A glutamate in a surface loop of the OmpA-like domain-containing protein from Sphingomonas sits close to a helical aspartate, forming an acidic patch beside a long, proline-rich loop. This surface is the site for a 71-residue minibinder. All structures and effects on binding described here are calculated, and none has been measured.

Target sequence: MPGEIAANPGATLSTIGFPQGGAGLSDEAKAALDRVAADPAVKSGRLVLRGHSDSEGDDAANRIMSRKRAEAVRDYLARKGLERSRMSVIALGETRPIAPNAKPDGSDDSAGRARNRRVEIELDRAP

Starting binder sequence: MSLAKQAKDALIKVLRDPSSEENKATLEKYLELAKKSKDPKAQKMYKLIKRLRHPAGPPPSIEGMKKYMSQ

Computed backbone of the complex, before any changes:
């Protein structure tokens, strides 16, 4: 990796969790998104919304679900006044876990899968 | 050799050299075949590999992800 840019440039402003098989926004998710929409840096910047799934299910379906999750976040933020043209959606499906989907013996790790069902909101700046 | 063994061998190659795009492509080929197979051993191997092939870890920076992901 060129440079040692700490994770905080383009760092995740918020991570929105989702239940298995859904893209609905919980009250907790909406509260977090309200805080994102109120951040002055967000109003002048661009957001990258990265959707993710756990490893359960078909690869194509997981990519579609990850897109629906990121779009649900984008649509909510747009209703709060953010311009859609300043928000990019990236659907990553199951390819970028932040926690294990399986225990070391290959059996299911439901807690890890829950962490992977998420949308990461990054502020994209020109540093 | 059986499809289950072929899929397992492909996973091992990816785990031994995670940067190899060729090994990743070979694994995806055998995963597709295993997904559609009626062989119970192949189906079991498919599910196991789905859980393991993407290990948890930090993603690259936004710029690195753009290059790596070709988004």
């Amino acid at each position: 990796m060129p440079g040692e840019i700490a994770a905080n440039p383009g760092a995740t402003l918020s991570t929105i969790g989702f239940p298995q098989g859904g893209a609905g926004l919980s009250d907790e998710a909406k509260a977090a998104l309200d805080r994102v929409a109120a951040d002055p840096a967000v109003k002048s910047g661009r957001l990258v919304l990265r959707g993710h799934s756990d490893s359960e299910g078909d690869d194509a379906a997981n990519r579609i679900m990850s897109r629906k999750r990121a779009e649900a976040v984008r649509d909510y933020l747009a209703r709060k006044g953010l311009e859609r043209s300043r928000m990019s959606v990236i659907a990553l499906g199951e390819t970028r876990p932040i926690a294990p989907n399986a225990k070391p013996d290959g059996s299911d790790d439901s807690a890890g899968r829950a962490r992977n069902r998420r949308v990461e909101i990054e502020l994209d700046r020109a540093p | 050799m059986s499809l289950a063994k072929q899929a397992k061998d492909a996973l091992i190659k990816v785990l031994r050299d995670p940067s190899s795009e060729e090994n990743k492509a070979t694994l995806e080929k055998y995963l597709e075949l295993a997904k559609k197979s009626k062989d119970p051993k192949a189906q079991k191997m498919y599910k196991l590999i789905k859980r393991l092939r993407h290990p948890a870890g930090p993603p690259p920076s936004i710029e690195g992800m753009k290059k790596y992901m070709s988004q």

In the starting model, binder K50 and R53 in helix 3 both form salt bridges with that pair, target E94 and D59. Binder R51 pairs with target E56, while H54 and A56, in the binder loop after helix 3, lie along target residues 94–100. Each mutant is compared with the parent sequence, meaning the best design up to that point. All mutations are in the binder.

H54→E with I62→P is predicted to weaken binding. Loop residue H54 rests against target E94, T95 and P97, whereas I62 in helix 4 has no lasting contact. The mutant cannot be placed reliably on the target. Repulsion between the new glutamate and target E94 is plausible, as is distortion of helix 4 by proline.

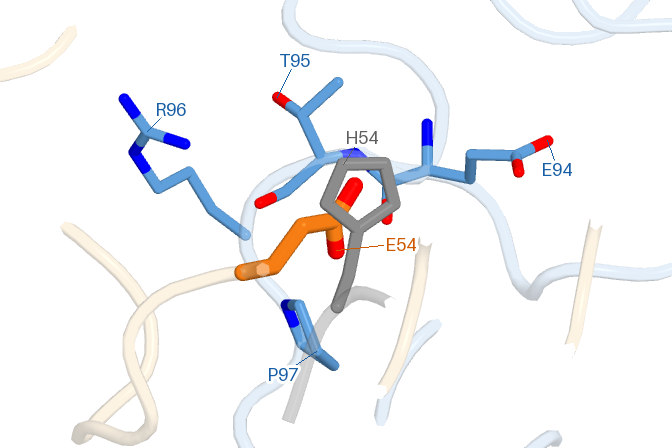
H54→E near target E94, T95 and P97, overlaid on the parent pose, with the old side chain gray, the new one orange and target residues blue. Throughout, dashed lines are the polar contacts of just the one model drawn; the discussion ignores those that don't recur across predictions.

A56→L with I62→T comes out behind in the prediction. The small A56 side chain lies against target I98, A99 and P100, and the mutant has no dependable pose. Leucine may fit that surface less well, or the polar threonine may loosen the binder's own packing around helix 4.

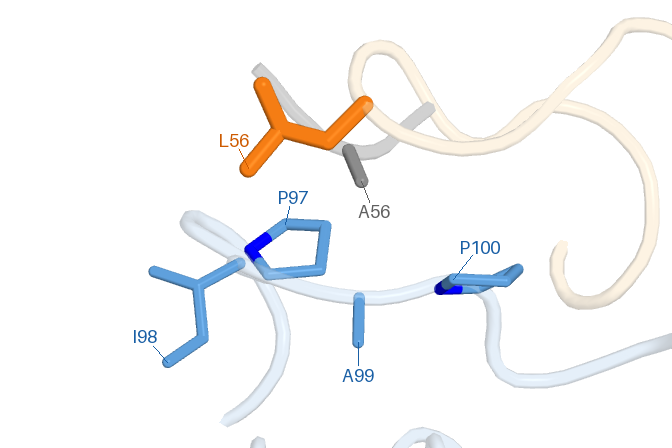
A56→L beside target P97, I98, A99 and P100.

The pair K50→Y and L52→E, both in helix 3, is predicted to be damaging. K50 bridges target D59 and E94 and hydrogen-bonds to the backbone of target G57, while L52 only grazes target A102. No clear binding mode remains. Removing a positive charge and adding a negative one probably suits this acidic site poorly.

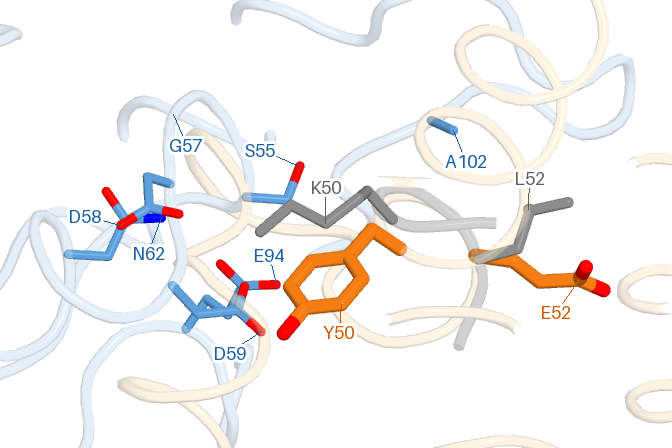
K50→Y and L52→E overlaid on the parent pose, with target G57, D59, E94 and A102.

K50→M with G57→A is predicted to destabilize the complex. Methionine approximates the length of lysine but cannot form its salt bridges or donate its hydrogen bond, which may explain why the pose becomes uncertain. Binder G57 has no regular target contact, although alanine there could restrict the loop.

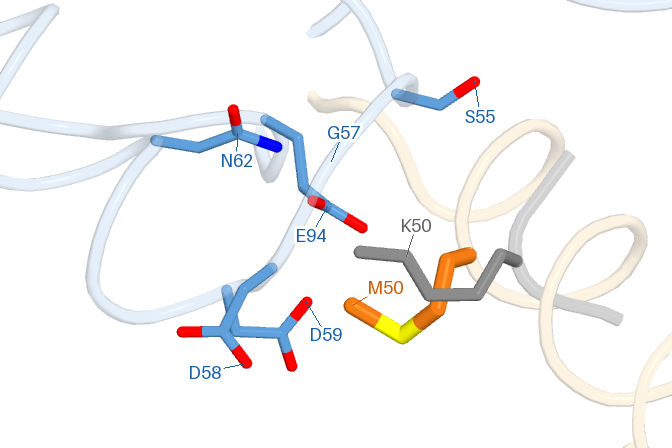
K50→M overlaid on the parent pose, near target G57, D59 and E94.

With A56→P and S70→Q, predicted binding weakens. The contact of A56 with target residues 98–100 gives way to an unresolved pose. Since S70 in helix 4 makes no consistent contact, the backbone constraint of proline is the more obvious suspect, but the two effects are not separated.

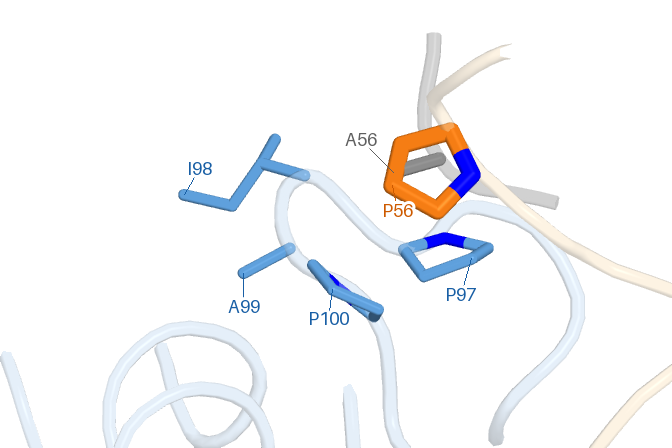
A56→P next to target P97, I98, A99 and P100.

K35→R with Y46→F is predicted to be advantageous, and both mutations enter the parent sequence. In helix 2, K35 forms a salt bridge with target D58, which R35 merely brushes. Neither tyrosine nor phenylalanine at position 46 in helix 3 holds a target contact. The contacts therefore do not explain the gain.

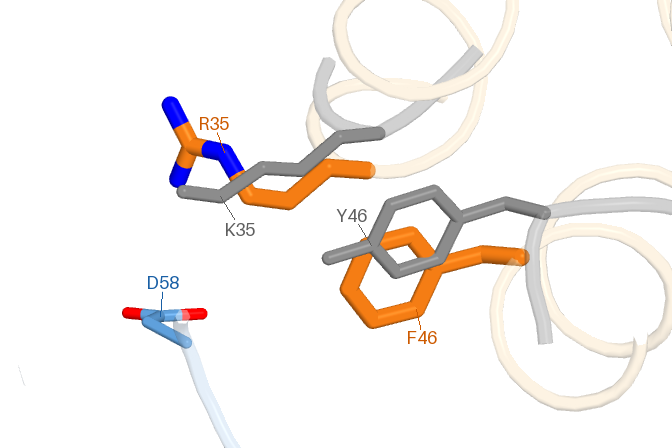
K35→R and Y46→F, shown with target D58.

R35→P with H54→L falls far behind in the prediction. R35 contributes little direct contact, but proline could break helix 2. Leucine replaces the polar ring that lies against target E94, T95 and P97 with a branched hydrocarbon. Either change might account for the lack of a reliable pose.

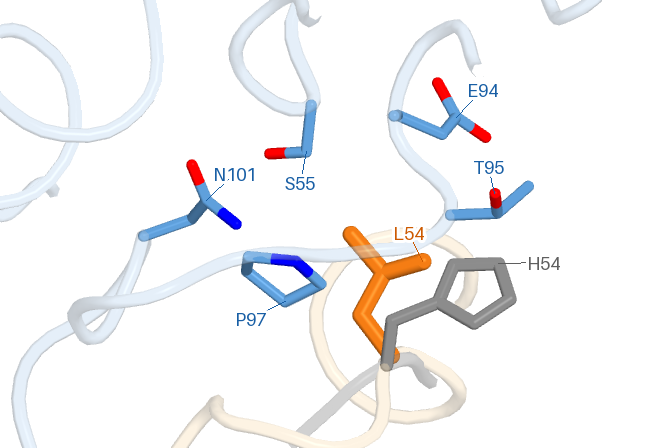
H54→L among target E94, T95 and P97.

L48→V with G64→A is predicted to strengthen binding greatly, and this mutant becomes the parent sequence. V48 in helix 3 keeps the contact that leucine makes with target G106. In helix 4, A64 packs against target D105, which glycine scarcely reaches, and binder Y68 gains a contact with D105 too. The shorter valine and helix-favoring alanine may together seat helix 4 against this loop.

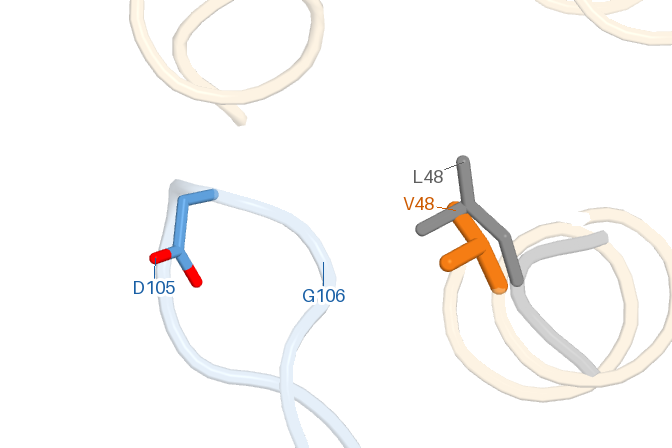
L48→V beside target D105 and G106.

P18→L with R35→K is predicted to be severely damaging. K35 restores the salt bridge to target D58, and binder A56 gains contacts with target I98 and P100. However, binder R51 loses its hydrogen bond to the target G106 backbone and its contact with S107, and binder S61 loses a backbone hydrogen bond to target P104. Loop position 18 stays off the interface with either residue. The binder appears to shift, giving up more at target residues 104–107 than it recovers elsewhere.

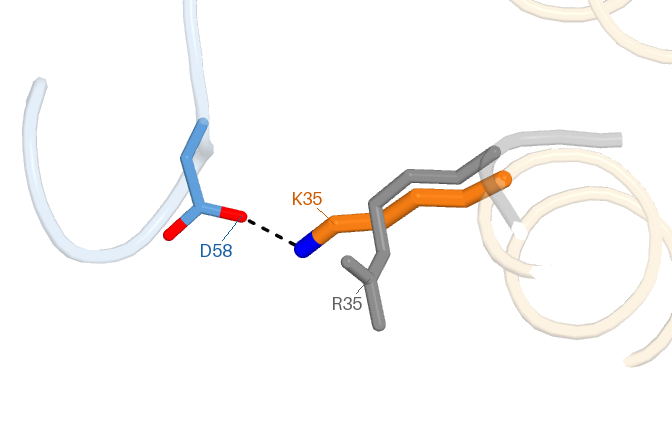
R35→K with target D58.

R51→H with A64→D is predicted to destabilize the complex substantially. In the parent, R51 pairs with target E56, hydrogen-bonds to the G106 backbone and packs against N101, A102, S107 and D108. Histidine is shorter and mostly neutral, while the new aspartate would face target D105 with a like charge. Both changes could contribute to the loss of a defined pose.

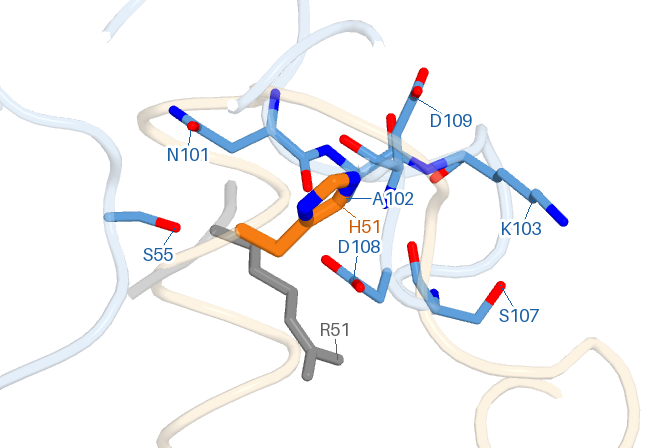
R51→H overlaid on the parent pose, near target N101, A102, S107 and D108.

The prediction puts K50→M with P55→V well behind the parent sequence. K50 now touches target S55 in addition to its polar contacts with G57, D59 and E94, and binder P55 just reaches target P97. The mutant has no trustworthy placement. Loss of the lysine charge is again a likely cause, possibly compounded by a more flexible loop.

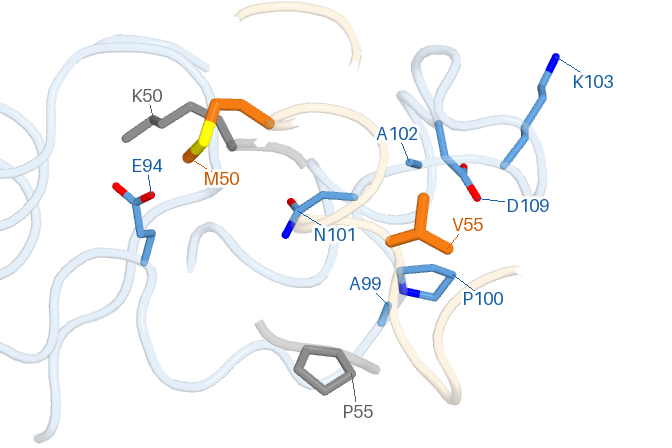
K50→M and P55→V overlaid on the parent pose, with target E94, A99, P100 and N101.

K50→N with Y68→N is predicted to weaken binding sharply. Asparagine is too short and lacks the charge to replace K50 between target D59 and E94. In helix 4, it also removes the aromatic ring that covers target D105, G106 and S107. With two parts of the interface altered, the model finds no settled pose.

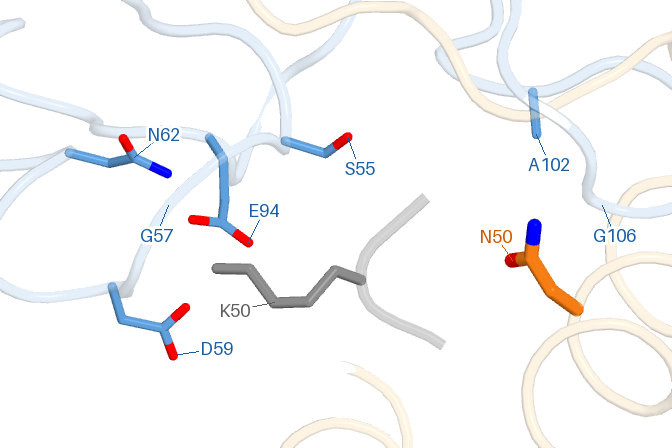
K50→N overlaid on the parent pose, near target S55, G57, D59 and E94.

For R53→T with S61→T, the predicted damage is large, and the binder's position becomes uncertain. Threonine cannot reproduce the salt bridges from R53 to target D59 and E94. Loop residue S61 bonds to target P104 through its backbone, which threonine could in principle do as well, so the missing arginine seems the likelier cause.

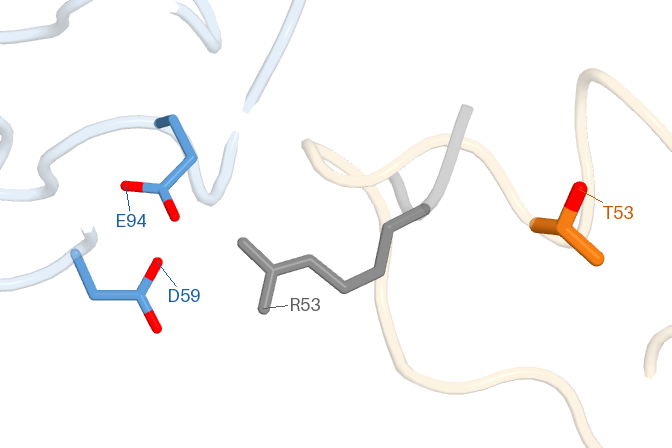
R53→T facing target D59 and E94.

K50→Y with L52→A comes out far behind in the prediction. Tyrosine removes the positive charge between target D59 and E94, and alanine shortens a leucine that now packs against target A102 and G106. No convincing pose emerges. Because no acidic residue is added here, the result is consistent with a need for the lysine itself, although L52 may also matter.

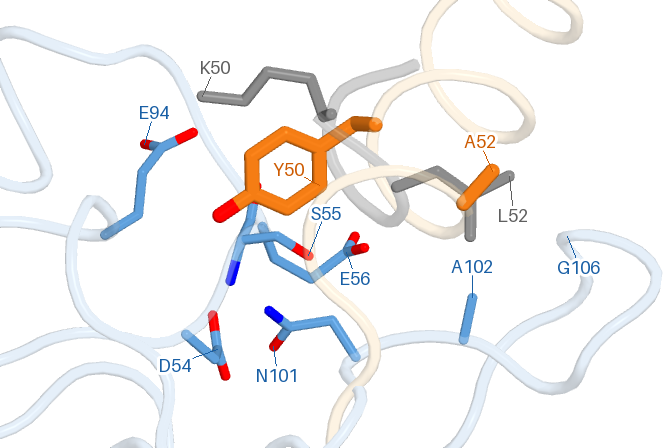
K50→Y and L52→A overlaid on the parent pose, with target S55, E94, A102 and G106.

M65→Q with Y68→F, both in helix 4, is predicted to be highly damaging. M65 packs against target D105, and Y68 against D105, G106 and S107. The mutations are chemically modest, yet the mutant has no reliable pose. The nonpolar methionine, the tyrosine hydroxyl or both may help hold this helix in place.

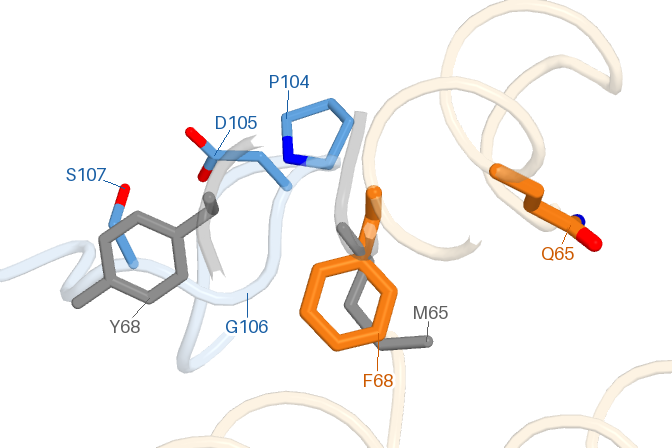
M65→Q and Y68→F overlaid on the parent pose, beside target P104, D105, G106 and S107.

R51→Y with P59→Y is predicted to destabilize the complex severely. Tyrosine at 51 cannot form the salt bridge to target E56, and its rigid ring may fit poorly where arginine extends along target residues 101–108. Binder P59 hardly contacts target P104, but it may shape its own loop. The modelled placement is again unreliable.

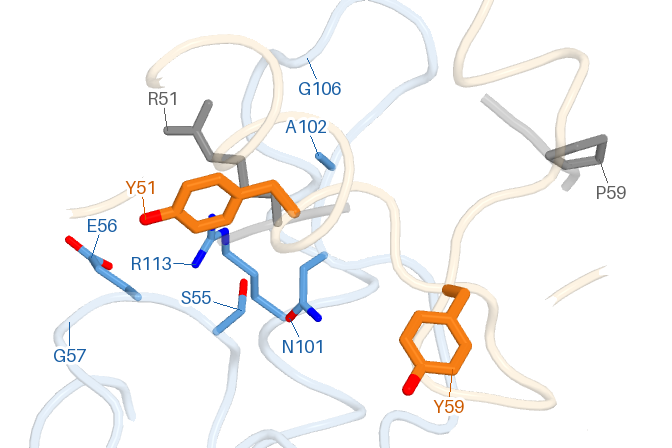
R51→Y and P59→Y, with target E56, N101, A102 and G106.

K8→M with S61→D comes out ahead in the prediction, and both mutations are carried forward. D61 retains the backbone hydrogen bond to target P104 and adds packing against it, although binder L52 loses contact with target G106. Position 8 in helix 1 has no persistent target contact before or after. Aspartate just ahead of helix 4 may also stabilize the start of that helix, but neither mutation can be credited alone.

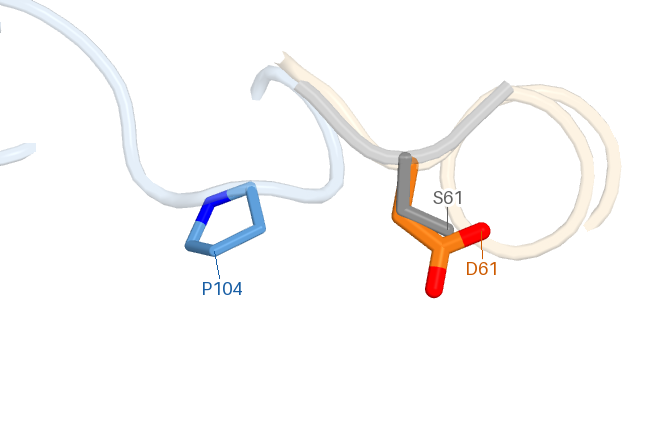
S61→D next to target P104.

R51→L with A56→F is predicted to weaken binding considerably. L51 still packs against target E56, N101, A102 and D108, but the salt bridge to E56, the hydrogen bond to G106 and the contact with S107 disappear. F56 covers target residues 97–100, where alanine touches only P97 and A99. Binder K50 gains contacts with target S55 and G57, and binder L52 regains target G106. The added contacts apparently do not compensate for the polar interactions of arginine.

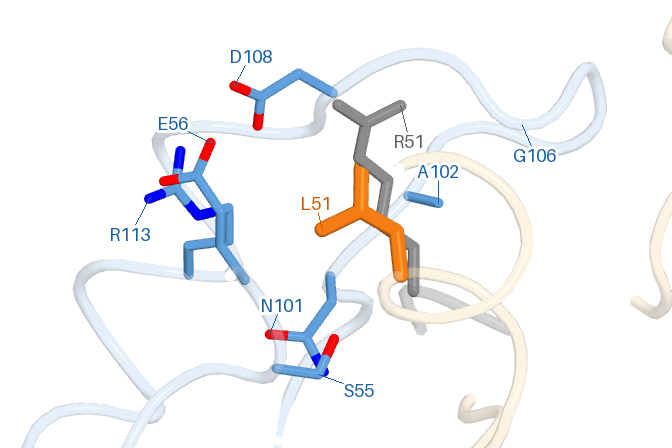
R51→L among target E56, N101, A102, G106 and D108.

The best design overall carries K8→M, K35→R, Y46→F, L48→V, S61→D and G64→A. It comes out far ahead of the starting binder in the prediction, and its interface is modelled with confidence.

Final binder sequence: MSLAKQAMDALIKVLRDPSSEENKATLEKYLELARKSKDPKAQKMFKVIKRLRHPAGPPPDIEAMKKYMSQ

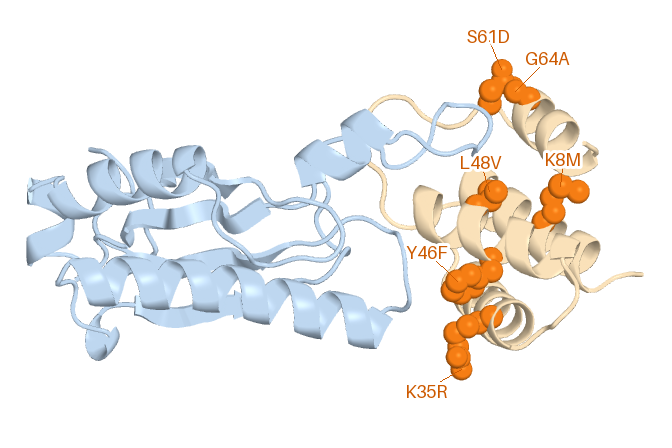
The final complex, with the target pale blue, the binder pale orange and side chains that differ from the start shown as orange spheres.

For this target, the predictions favor long, positively charged side chains on binder helix 3. K50 and R53 share target D59 and E94, while R51 pairs with target E56 and hydrogen-bonds to the G106 backbone. Every mutant that replaces one of these three is predicted to bind more weakly, although each also carries a second mutation. In the following binder loop, the preferred residues are histidine at 54, against target E94, T95 and P97, and alanine at 56, against P97 and A99.

The predictions also favor close packing around target residues 102–107. This comes from small nonpolar side chains at binder positions 48 and 64, leucine at 52, methionine at 65 and tyrosine at 68, with D61 bonding to target P104 through its backbone. The changes to avoid, by the same predictions, are neutral replacements for the three basic residues, acidic side chains facing target E94 or D105, prolines within the binder's helices, and extra packing or a salt bridge to target D58 gained at the expense of the hydrogen bonds to target P104 and G106.